The target is terminase from Lactococcus.

Target sequence: MAKTKLELELSKLIDKNSASDVEIMRRYLSLVDTYKKLDKSIEKNGVMISVKNGKQNFLKSNPAVSEKVKVNAALIKLGEFFEKKRLEKSAEKGINLNELY

Starting antibody Fv: VH: DVQLQESGPSLVKPSQTLSLTCSVTGDSSPLNQWSWIRKFPGNRLEYMGYVQLGFITYYNPSLKSRISITRDTSKNQYYLDLNSVTTEDTATYYCANVYGIYWGQGTLVTVSA VL: DIVLTQSPATLSVTPGNSVSLSCRASQSVSKFLHWYQQKSHESPRLLIKFAKFLESGIPSRFSGSGSGTDFTLSINSVETEDFGMYFCQQLNSRPRTFGGGTKLEIK

Computed backbone of the complex, before any changes:
């Protein structure tokens, strides 16, 4: 399976010999995929879904909407790891961060 | 090189939404954090937040209920919306990228009745 | 939030003399501190990244030092073009915060 541009750029930031770094990257990419699946679910089912209560139908918020918020928060926290790796890598080379891309 | 340019109104009335656009050239990295920063009268700078990958958003808690930062994936533009402004939101607004290495020239927005 | 305290608030200097500007953090920011210059009616200009690395195109009379909580920006032989505001910024913790600035002015 071809690697995404995101995966390729993240892999340049980690120590591939560090199991911890590899696992953090895998978790981050998994959360990105989860976000995309939640978006797809909302696109298919809408932001409100019908829920039966006895003989009546009621609308309530699609659970995927609130899960996206949780996934966003997790992406921000894991993203701090990569953010600092980018800053450290730029400092080690003494070069502009833009040149790392 | 990355270049950024702010555009939008220079005057906004209290209680309205302040809406600004940042036009970007030169960079397409998925790791970019497309940021907004503002400078108040008296030289105080505030980091407002960013959008990354078109959907990951971080907002300064001081603005969380009022701020939205979005990106149009079909354009090289991203946007600031700041709701329910007061005179205390009068500031020069900058778009910025790559941890503050690249800045737009800034646009002064005055909030006045 | 991490508070950055810059001192002095204003520094008057005769061109040709050397100065040092201080930035102190309320808790460690490691090496993740930038220095900016901002002249009247201009956007901020990055001078020093990661406490000590000179940005491309910045004159060698500028230098930075420090880590953790205490940081210094030094300007050897101040030139007339150096007058303006100087800000530090920490990138260690969210939200990213700025110091209150030091105004460098002609004596």
């Amino acid at each position: 399976m071809a690697k995404t541009k995101l995966e390729l750029e993240l892999s340049k930031l980690i120590d591939k010999n560090s199991a911890s770094d590899v696992e953090i990257m895998r978790r981050y990419l998994s959360l990105v995929d989860t976000y995309k699946k939640l978006d797809k679910s909302i696109e298919k089912n809408g932001v409100m879904i019908s829920v039966k209560n006895g003989k009546q139908n009621f609308l309530k918020s699609n659970p995927a909407v609130s899960e996206k918020v949780k996934v966003n928060a997790a992406l921000i926290k894991l993203g701090e790891f990569f953010e600092k790796k980018r800053l450290e890598k730029s400092a080690e080379k003494g070069i502009n961060l833009n040149e790392l891309y | 090189d990355v270049q950024l340019q702010e555009s939008g109104p220079s005057l906004v009335k209290p209680s309205q939404t302040l809406s600004l656009t940042c036009s970007v050239t030169g960079d397409s990295s998925p790791l970019n954090q497309w940021s907004w920063i503002r400078k108040f009268p008296g030289n105080r700078l505030e980091y407002m937040g960013y959008v990354q990958l078109g959907f990951i958003t971080y907002y300064n808690p001081s603005l969380k209920s009022r701020i939205s930062i979005t990106r149009d994936t079909s354009k090289n533009q991203y946007y600031l919306d700041l709701n329910s402004v007061t005179t205390e939101d009068t500031a020069t607004y900058y778009c910025a990228n790559v941890y503050g290495i690249y800045w737009g020239q800034g646009t002064l927005v005055t909030v006045s009745a | 939030d991490i508070v950055l305290t810059q001192s002095p608030a204003t520094l008057s200097v005769t061109p040709g003399n050397s100065v040092s500007l201080s930035c102190r953090a309320s808790q460690s920011v490691s090496k993740f501190l930038h220095w900016y210059q901002q002249k009247s009616h201009e956007s901020p200009r990055l001078l020093i990244k990661f406490a000590k690395f000179l940005e491309s195109g910045i004159p060698s009379r500028f230098s930075g030092s420090g880590s953790g909580t205490d940081f210094t920006l030094s300007i050897n032989s101040v030139e007339t073009e150096d007058f303006g505001m100087y800000f530090c910024q920490q990138l260690n913790s969210r939200p990213r915060t700025f110091g209150g600035g030091t105004k460098l002015e002609i004596k």

Every structure and change in binding described here is a computational prediction, not an experimental observation.

The first trial is VH T57G, with residues numbered sequentially along each chain. The binder bearing it is predicted to engage the target less tightly than the starting design does. VH Thr57 makes a backbone hydrogen bond to target Asn72, whereas glycine only grazes target Ile76. The pose shifts, and VH Ser29 and Pro30 lose their contacts with target Glu9. Glycine may leave the loop too flexible to hold its backbone in place, and the mutation is dropped.

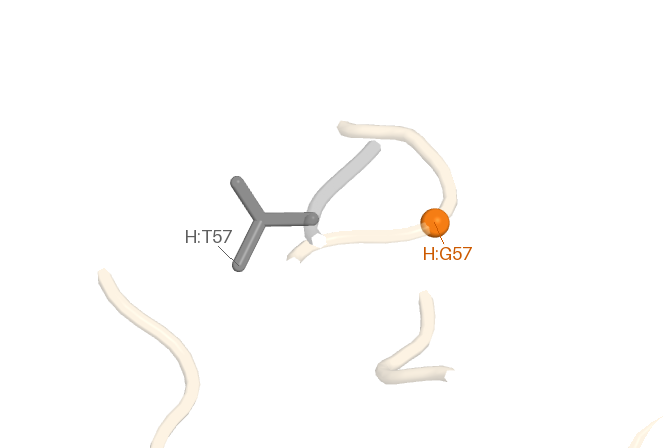
VH T57G, with the old binder laid onto the new pose, the old side chain gray and the new residue orange; target residues, blue in close-ups, are too distant to be drawn here. Throughout, dashed lines are the polar contacts of just the one model drawn; a bond that most other predictions lack is treated as absent in the text.

Engineered into the starting design, VH V98Y tightens predicted binding. In CDR-H3, valine rests against target Leu97, while tyrosine lies against target Arg86. VH Ser29 and Asn32 gain hydrogen bonds to that arginine, and VL Lys49 gains one to the backbone of target Ser90. These additions seem to outweigh the packing lost at target Leu97 and Asn98. This becomes the best design so far.

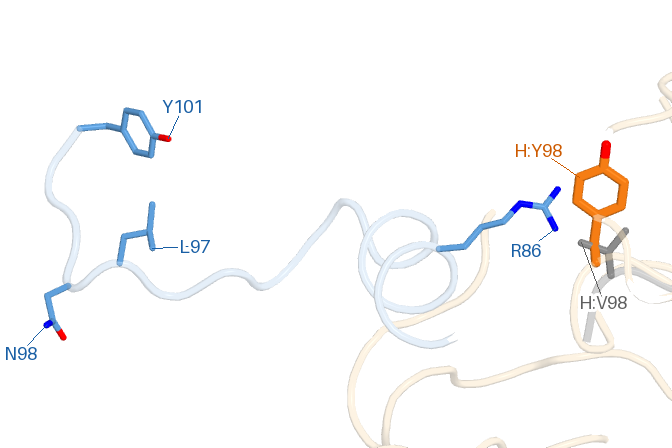
VH V98Y with target Arg86, Leu97, Asn98 and Tyr101.

What VH Q33R does to modelled binding is weaken it greatly. VH Gln33 hydrogen-bonds to target Glu83; arginine turns that into a salt bridge and also bonds to and packs against target Tyr101. However, the pose shifts, and VH Ser29 and Leu31 lose their hydrogen bonds to target Arg86. Accommodating the longer side chain in this setting apparently costs more than it brings.

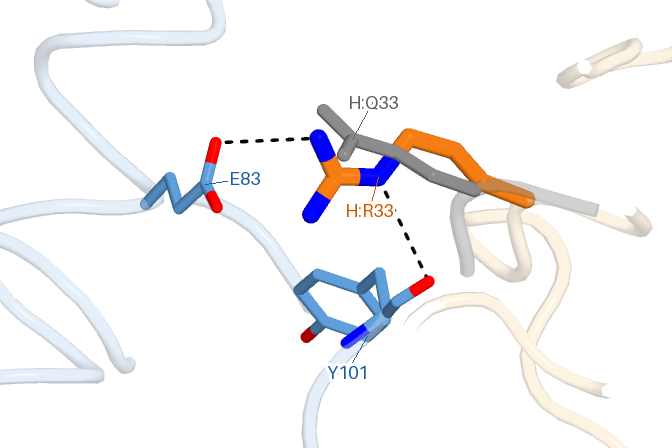
VH Q33R with target Glu83 and Tyr101.

VH S28N+L31F+Y58W with VL F32Y is evaluated for its effect on binding, and the prediction is unfavorable. VH Asn28 keeps the backbone bond to target Lys5, VH Trp58 sits more fully on target Ile76, and VL Tyr32 adds a hydrogen bond to target Glu88. VH Phe31 reaches target Leu6, Tyr28 and Phe82 but gives up leucine's hold on target Arg86, which VH Ser29, Asn32 and Tyr98 also release. That loss may explain the result, though no single mutation can be blamed.

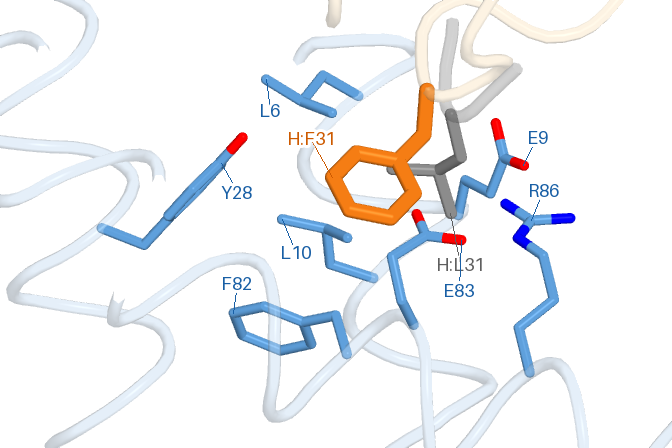
VH L31F with target Leu6, Glu9, Leu10, Tyr28, Phe82, Glu83 and Arg86.

The expected effect on affinity of VH L31I+Y58L+Y99F with VL F53M is strongly detrimental. VH Ile31 lacks leucine's packing against target Leu10 and its backbone bond to target Arg86. VH Phe99 keeps only target Leu87, where tyrosine also meets Glu83 and Arg86. VH Leu58 remains marginal and VL Met53 adds target Gly94, while VH Ser29 loses its bonds to target Glu9 and Arg86. The damage appears spread across CDR-H1 and CDR-H3.

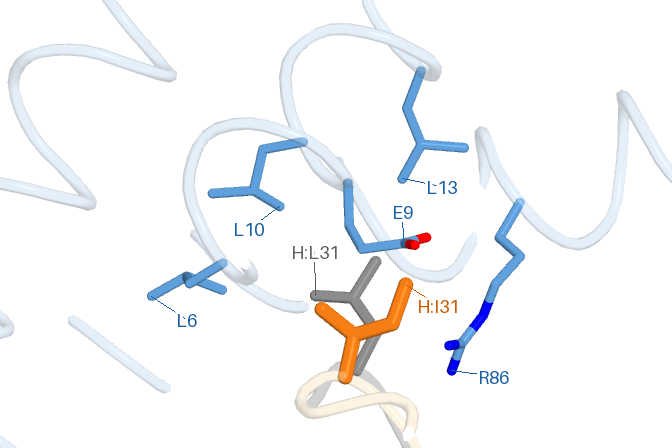
VH L31I with target Leu6, Glu9, Leu10, Leu13 and Arg86.

The binder bearing VH Y99D is predicted to engage the target more tightly than the best design so far does. Tyrosine's packing against target Glu83, Arg86 and Leu87 gives way to a salt bridge with Arg86. VH Leu31 leaves that arginine for target Leu97 and Tyr101, and VH Tyr98 also picks up Leu97. A complementary charge probably suits the arginine better than an aromatic ring does here. VH Y99D is carried forward with V98Y.

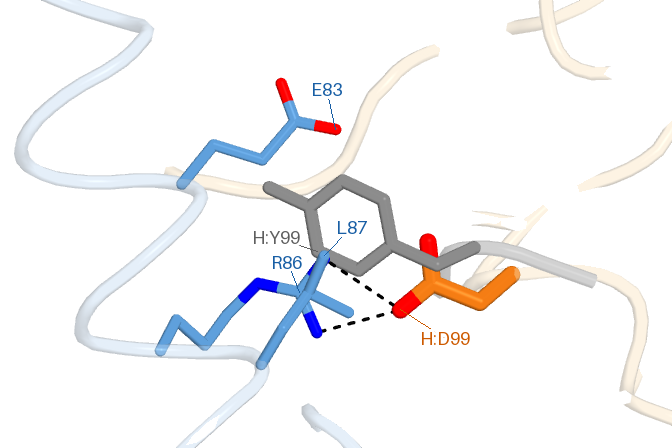
VH Y99D with target Glu83, Arg86 and Leu87.

Introduced into this design, VH N32G sharply loosens predicted binding. The asparagine only brushes target Leu97 and glycine has no lasting contact, so the direct change explains little. Nearby, VH Pro30 loses target Leu6, VH Leu31 loses target Leu97, and VH Gln33 loses its bond to target Glu83. This suggests that glycine unsettles CDR-H1 with these particular neighbors.

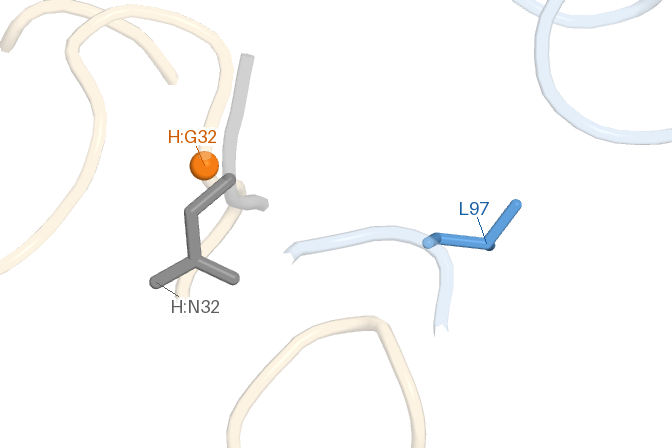
VH N32G with target Leu97.

What VL F53Y does to computed binding is weaken it. Phenylalanine lies against target Lys93 and Gly94, while tyrosine keeps only Gly94. VH Leu31 and Tyr98 also part from target Leu97. The added hydroxyl finds no hydrogen bond on the target that might repay the lost packing.

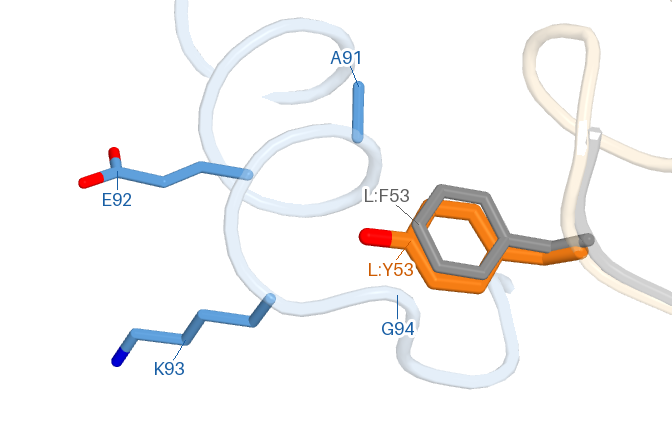
VL F53Y with target Ala91, Glu92, Lys93 and Gly94.

The next trial evaluates VH N32G+Q33R with VL N92E+R94M, and the predicted effect on binding is favorable. VL Glu92 forms a salt bridge and a backbone hydrogen bond with target Lys84, where asparagine offers only hydrogen bonding. VL Met94 gives up arginine's salt bridges to target Glu80 and Glu83, but VH Arg33 now pairs with Glu80 and lies against Glu83. VH Gly32 makes no stable contact.

Each VH mutation was very harmful when tried alone, so context matters. Possibly removing VL Arg94 frees the acidic patch for VH Arg33, although the trial does not isolate this. All four mutations enter the best design so far.

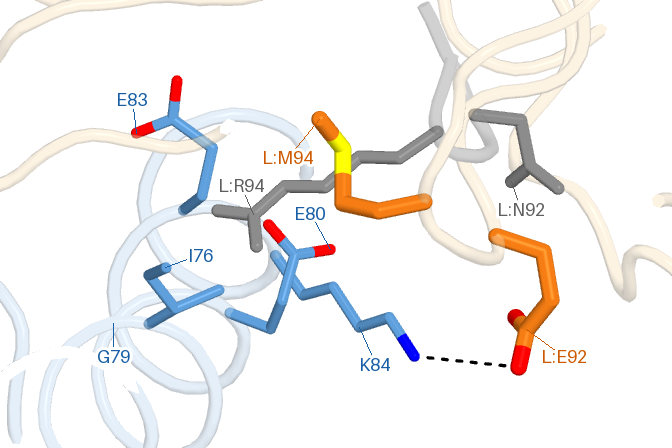
VL N92E+R94M with target Ile76, Gly79, Glu80, Glu83 and Lys84.

For VH G32N+R33K+Y98T+I101E, essentially no effect on affinity is expected. VH Lys33 preserves the salt bridge to target Glu80 but not the packing against Glu83. VH Glu101 pairs with target Arg86, where isoleucine has no steady partner, and VH positions 32 and 98 contribute little contact before or after. Gains and losses may cancel, and the set is not kept.

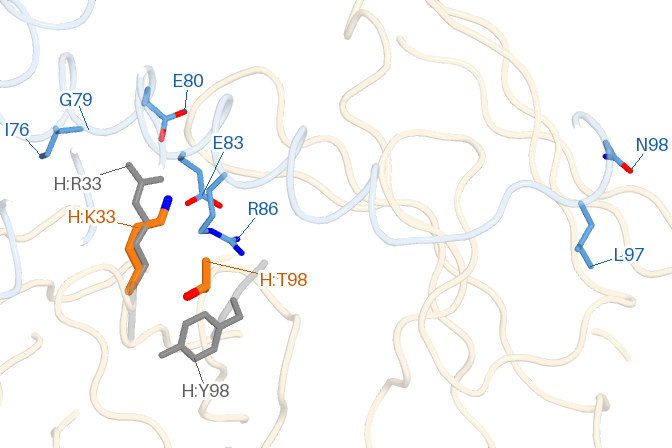
VH R33K+Y98T with target Ile76, Gly79, Glu80, Glu83, Arg86, Leu97 and Asn98.

The binder bearing VH D27N+Y50S+Y58T with VL E92W is predicted to engage the target far less tightly than the best design so far does. VL Trp92 keeps the backbone bond to target Lys84 but replaces the salt bridge with packing. The smaller VH Ser50 and Thr58 draw away from target Ile76, and VH position 27 stays out of contact. VH Arg33 also loses target Glu80 and Glu83. Losing charge pairs and aromatic cover together plausibly accounts for the drop.

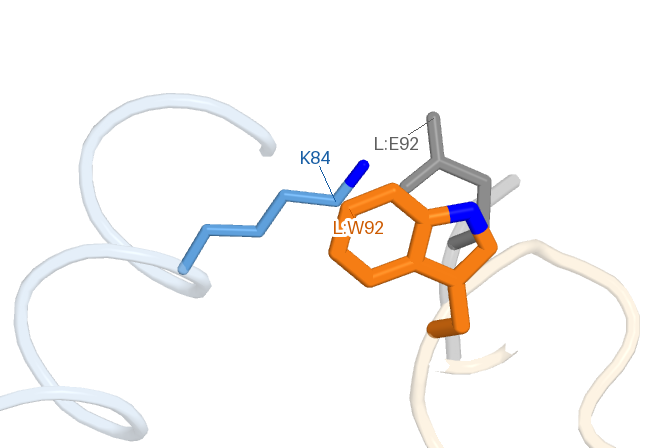
VL E92W with target Lys84.

Engineered into the best design so far, VH R33N+Y98K+D99N with VL F53D greatly loosens modelled binding. The neutral asparagines at VH 33 and 99 forfeit the salt bridges to target Glu80 and Arg86, and VL Asp53 scarcely reaches target Ala91, against which phenylalanine rests. VH Lys98 gains a salt bridge to target Glu83, apparently too little to compensate.

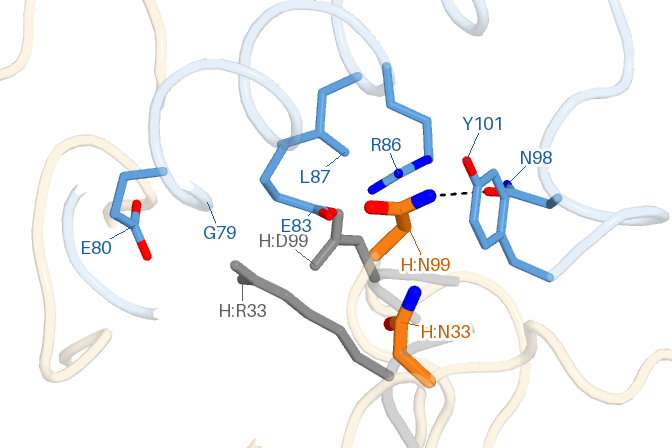
VH R33N+D99N with target Gly79, Glu80, Glu83, Arg86, Leu87, Asn98 and Tyr101.

What VL F53Y does to predicted binding, tried again on the present design, is leave it about as it is. Both rings lie against target Ala91, and tyrosine also touches target Glu92. No packing is lost this time, which may be why the hydroxyl is tolerated. The phenylalanine stays.

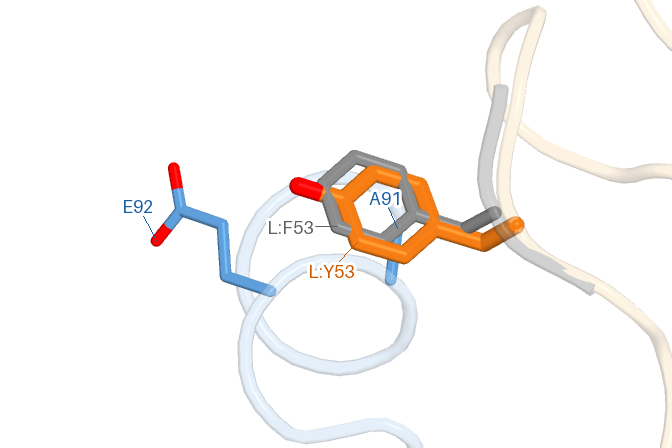
VL F53Y with target Ala91 and Glu92.

VH I101E is evaluated on its own, and the prediction for binding is highly unfavorable. Replacing an isoleucine that has no lasting contact, the glutamate hydrogen-bonds to target Asn96 instead of pairing with Arg86 as it did in combination. The pose shifts, and VH Arg33 leaves target Glu80 to sit near the like charge of target Arg86. Trading attraction for repulsion is a likely cause.

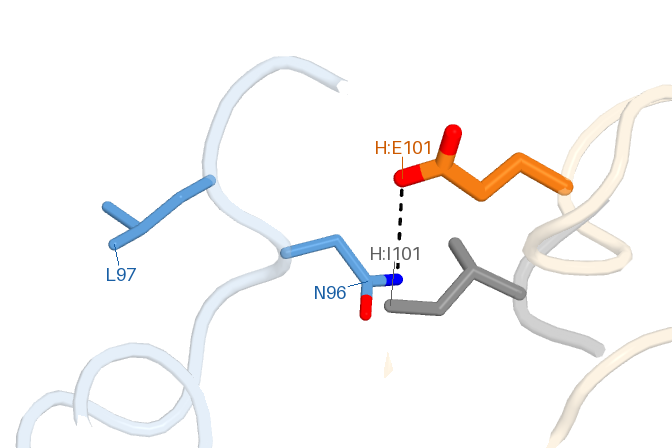
VH I101E with target Asn96 and Leu97.

The expected effect on affinity of VL R96A is severely detrimental. VL Arg96 forms a salt bridge with target Glu80, while alanine makes no steady contact. VH Tyr58 also loses target Ile76, and VL Leu91 loses target Leu87. The arginine thus seems both to supply charge and to support the surrounding packing.

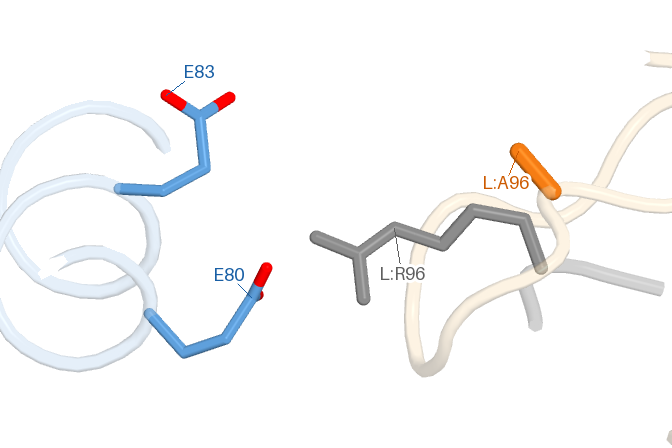
VL R96A with target Glu80 and Glu83.

The best design overall carries VH N32G+Q33R+V98Y+Y99D and VL N92E+R94M, and is predicted to bind far better than the starting design.

Final sequence: VH: DVQLQESGPSLVKPSQTLSLTCSVTGDSSPLGRWSWIRKFPGNRLEYMGYVQLGFITYYNPSLKSRISITRDTSKNQYYLDLNSVTTEDTATYYCANYDGIYWGQGTLVTVSA VL: DIVLTQSPATLSVTPGNSVSLSCRASQSVSKFLHWYQQKSHESPRLLIKFAKFLESGIPSRFSGSGSGTDFTLSINSVETEDFGMYFCQQLESMPRTFGGGTKLEIK

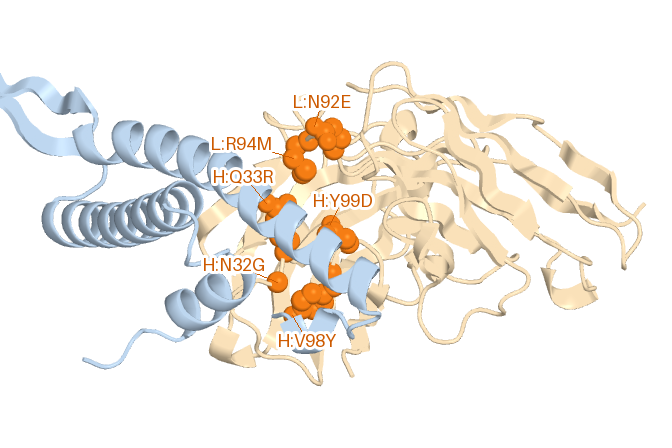
The whole final complex, with the target pale blue, the binder pale orange and the side chains that differ from the start as orange spheres.

Against this target, the predictions favor a binder that matches the charges along the helix bearing Glu80, Lys84 and Arg86. Target Glu80 is best met by positive side chains at VL 96 and VH 33, Lys84 by glutamate at VL 92, and Arg86 by aspartate at VH 99. Single mutations support VL Arg96 and VH Asp99, as well as tyrosine over valine at VH 98, although that ring ends up making little contact. VH Arg33 and VL Glu92 are favored as part of a set with VH Gly32 and VL Met94.

Around these charges, the modelled interface uses nonpolar and aromatic side chains. VH Pro30 and Leu31 cover the region of target Glu9 and Leu10, VH Phe55 meets target Val32 and Tyr35, and VH Ile56 and Tyr58 meet target Leu75 and Ile76. VL Phe32, Phe50, Phe53 and Leu91 line the target from Lys84 to Ala91, while VH Thr57 holds a backbone bond to target Asn72.

The predictions argue against removing the charge pairs, placing glycine at VH 57, or introducing VH N32G, Q33R or I101E alone. Combinations that replace VH Leu31 or Tyr58 also fare poorly, and tyrosine at VL 53 offers no gain. Above all, a new contact should be weighed against what it displaces, since the same mutation can be predicted to behave very differently once its neighbors change.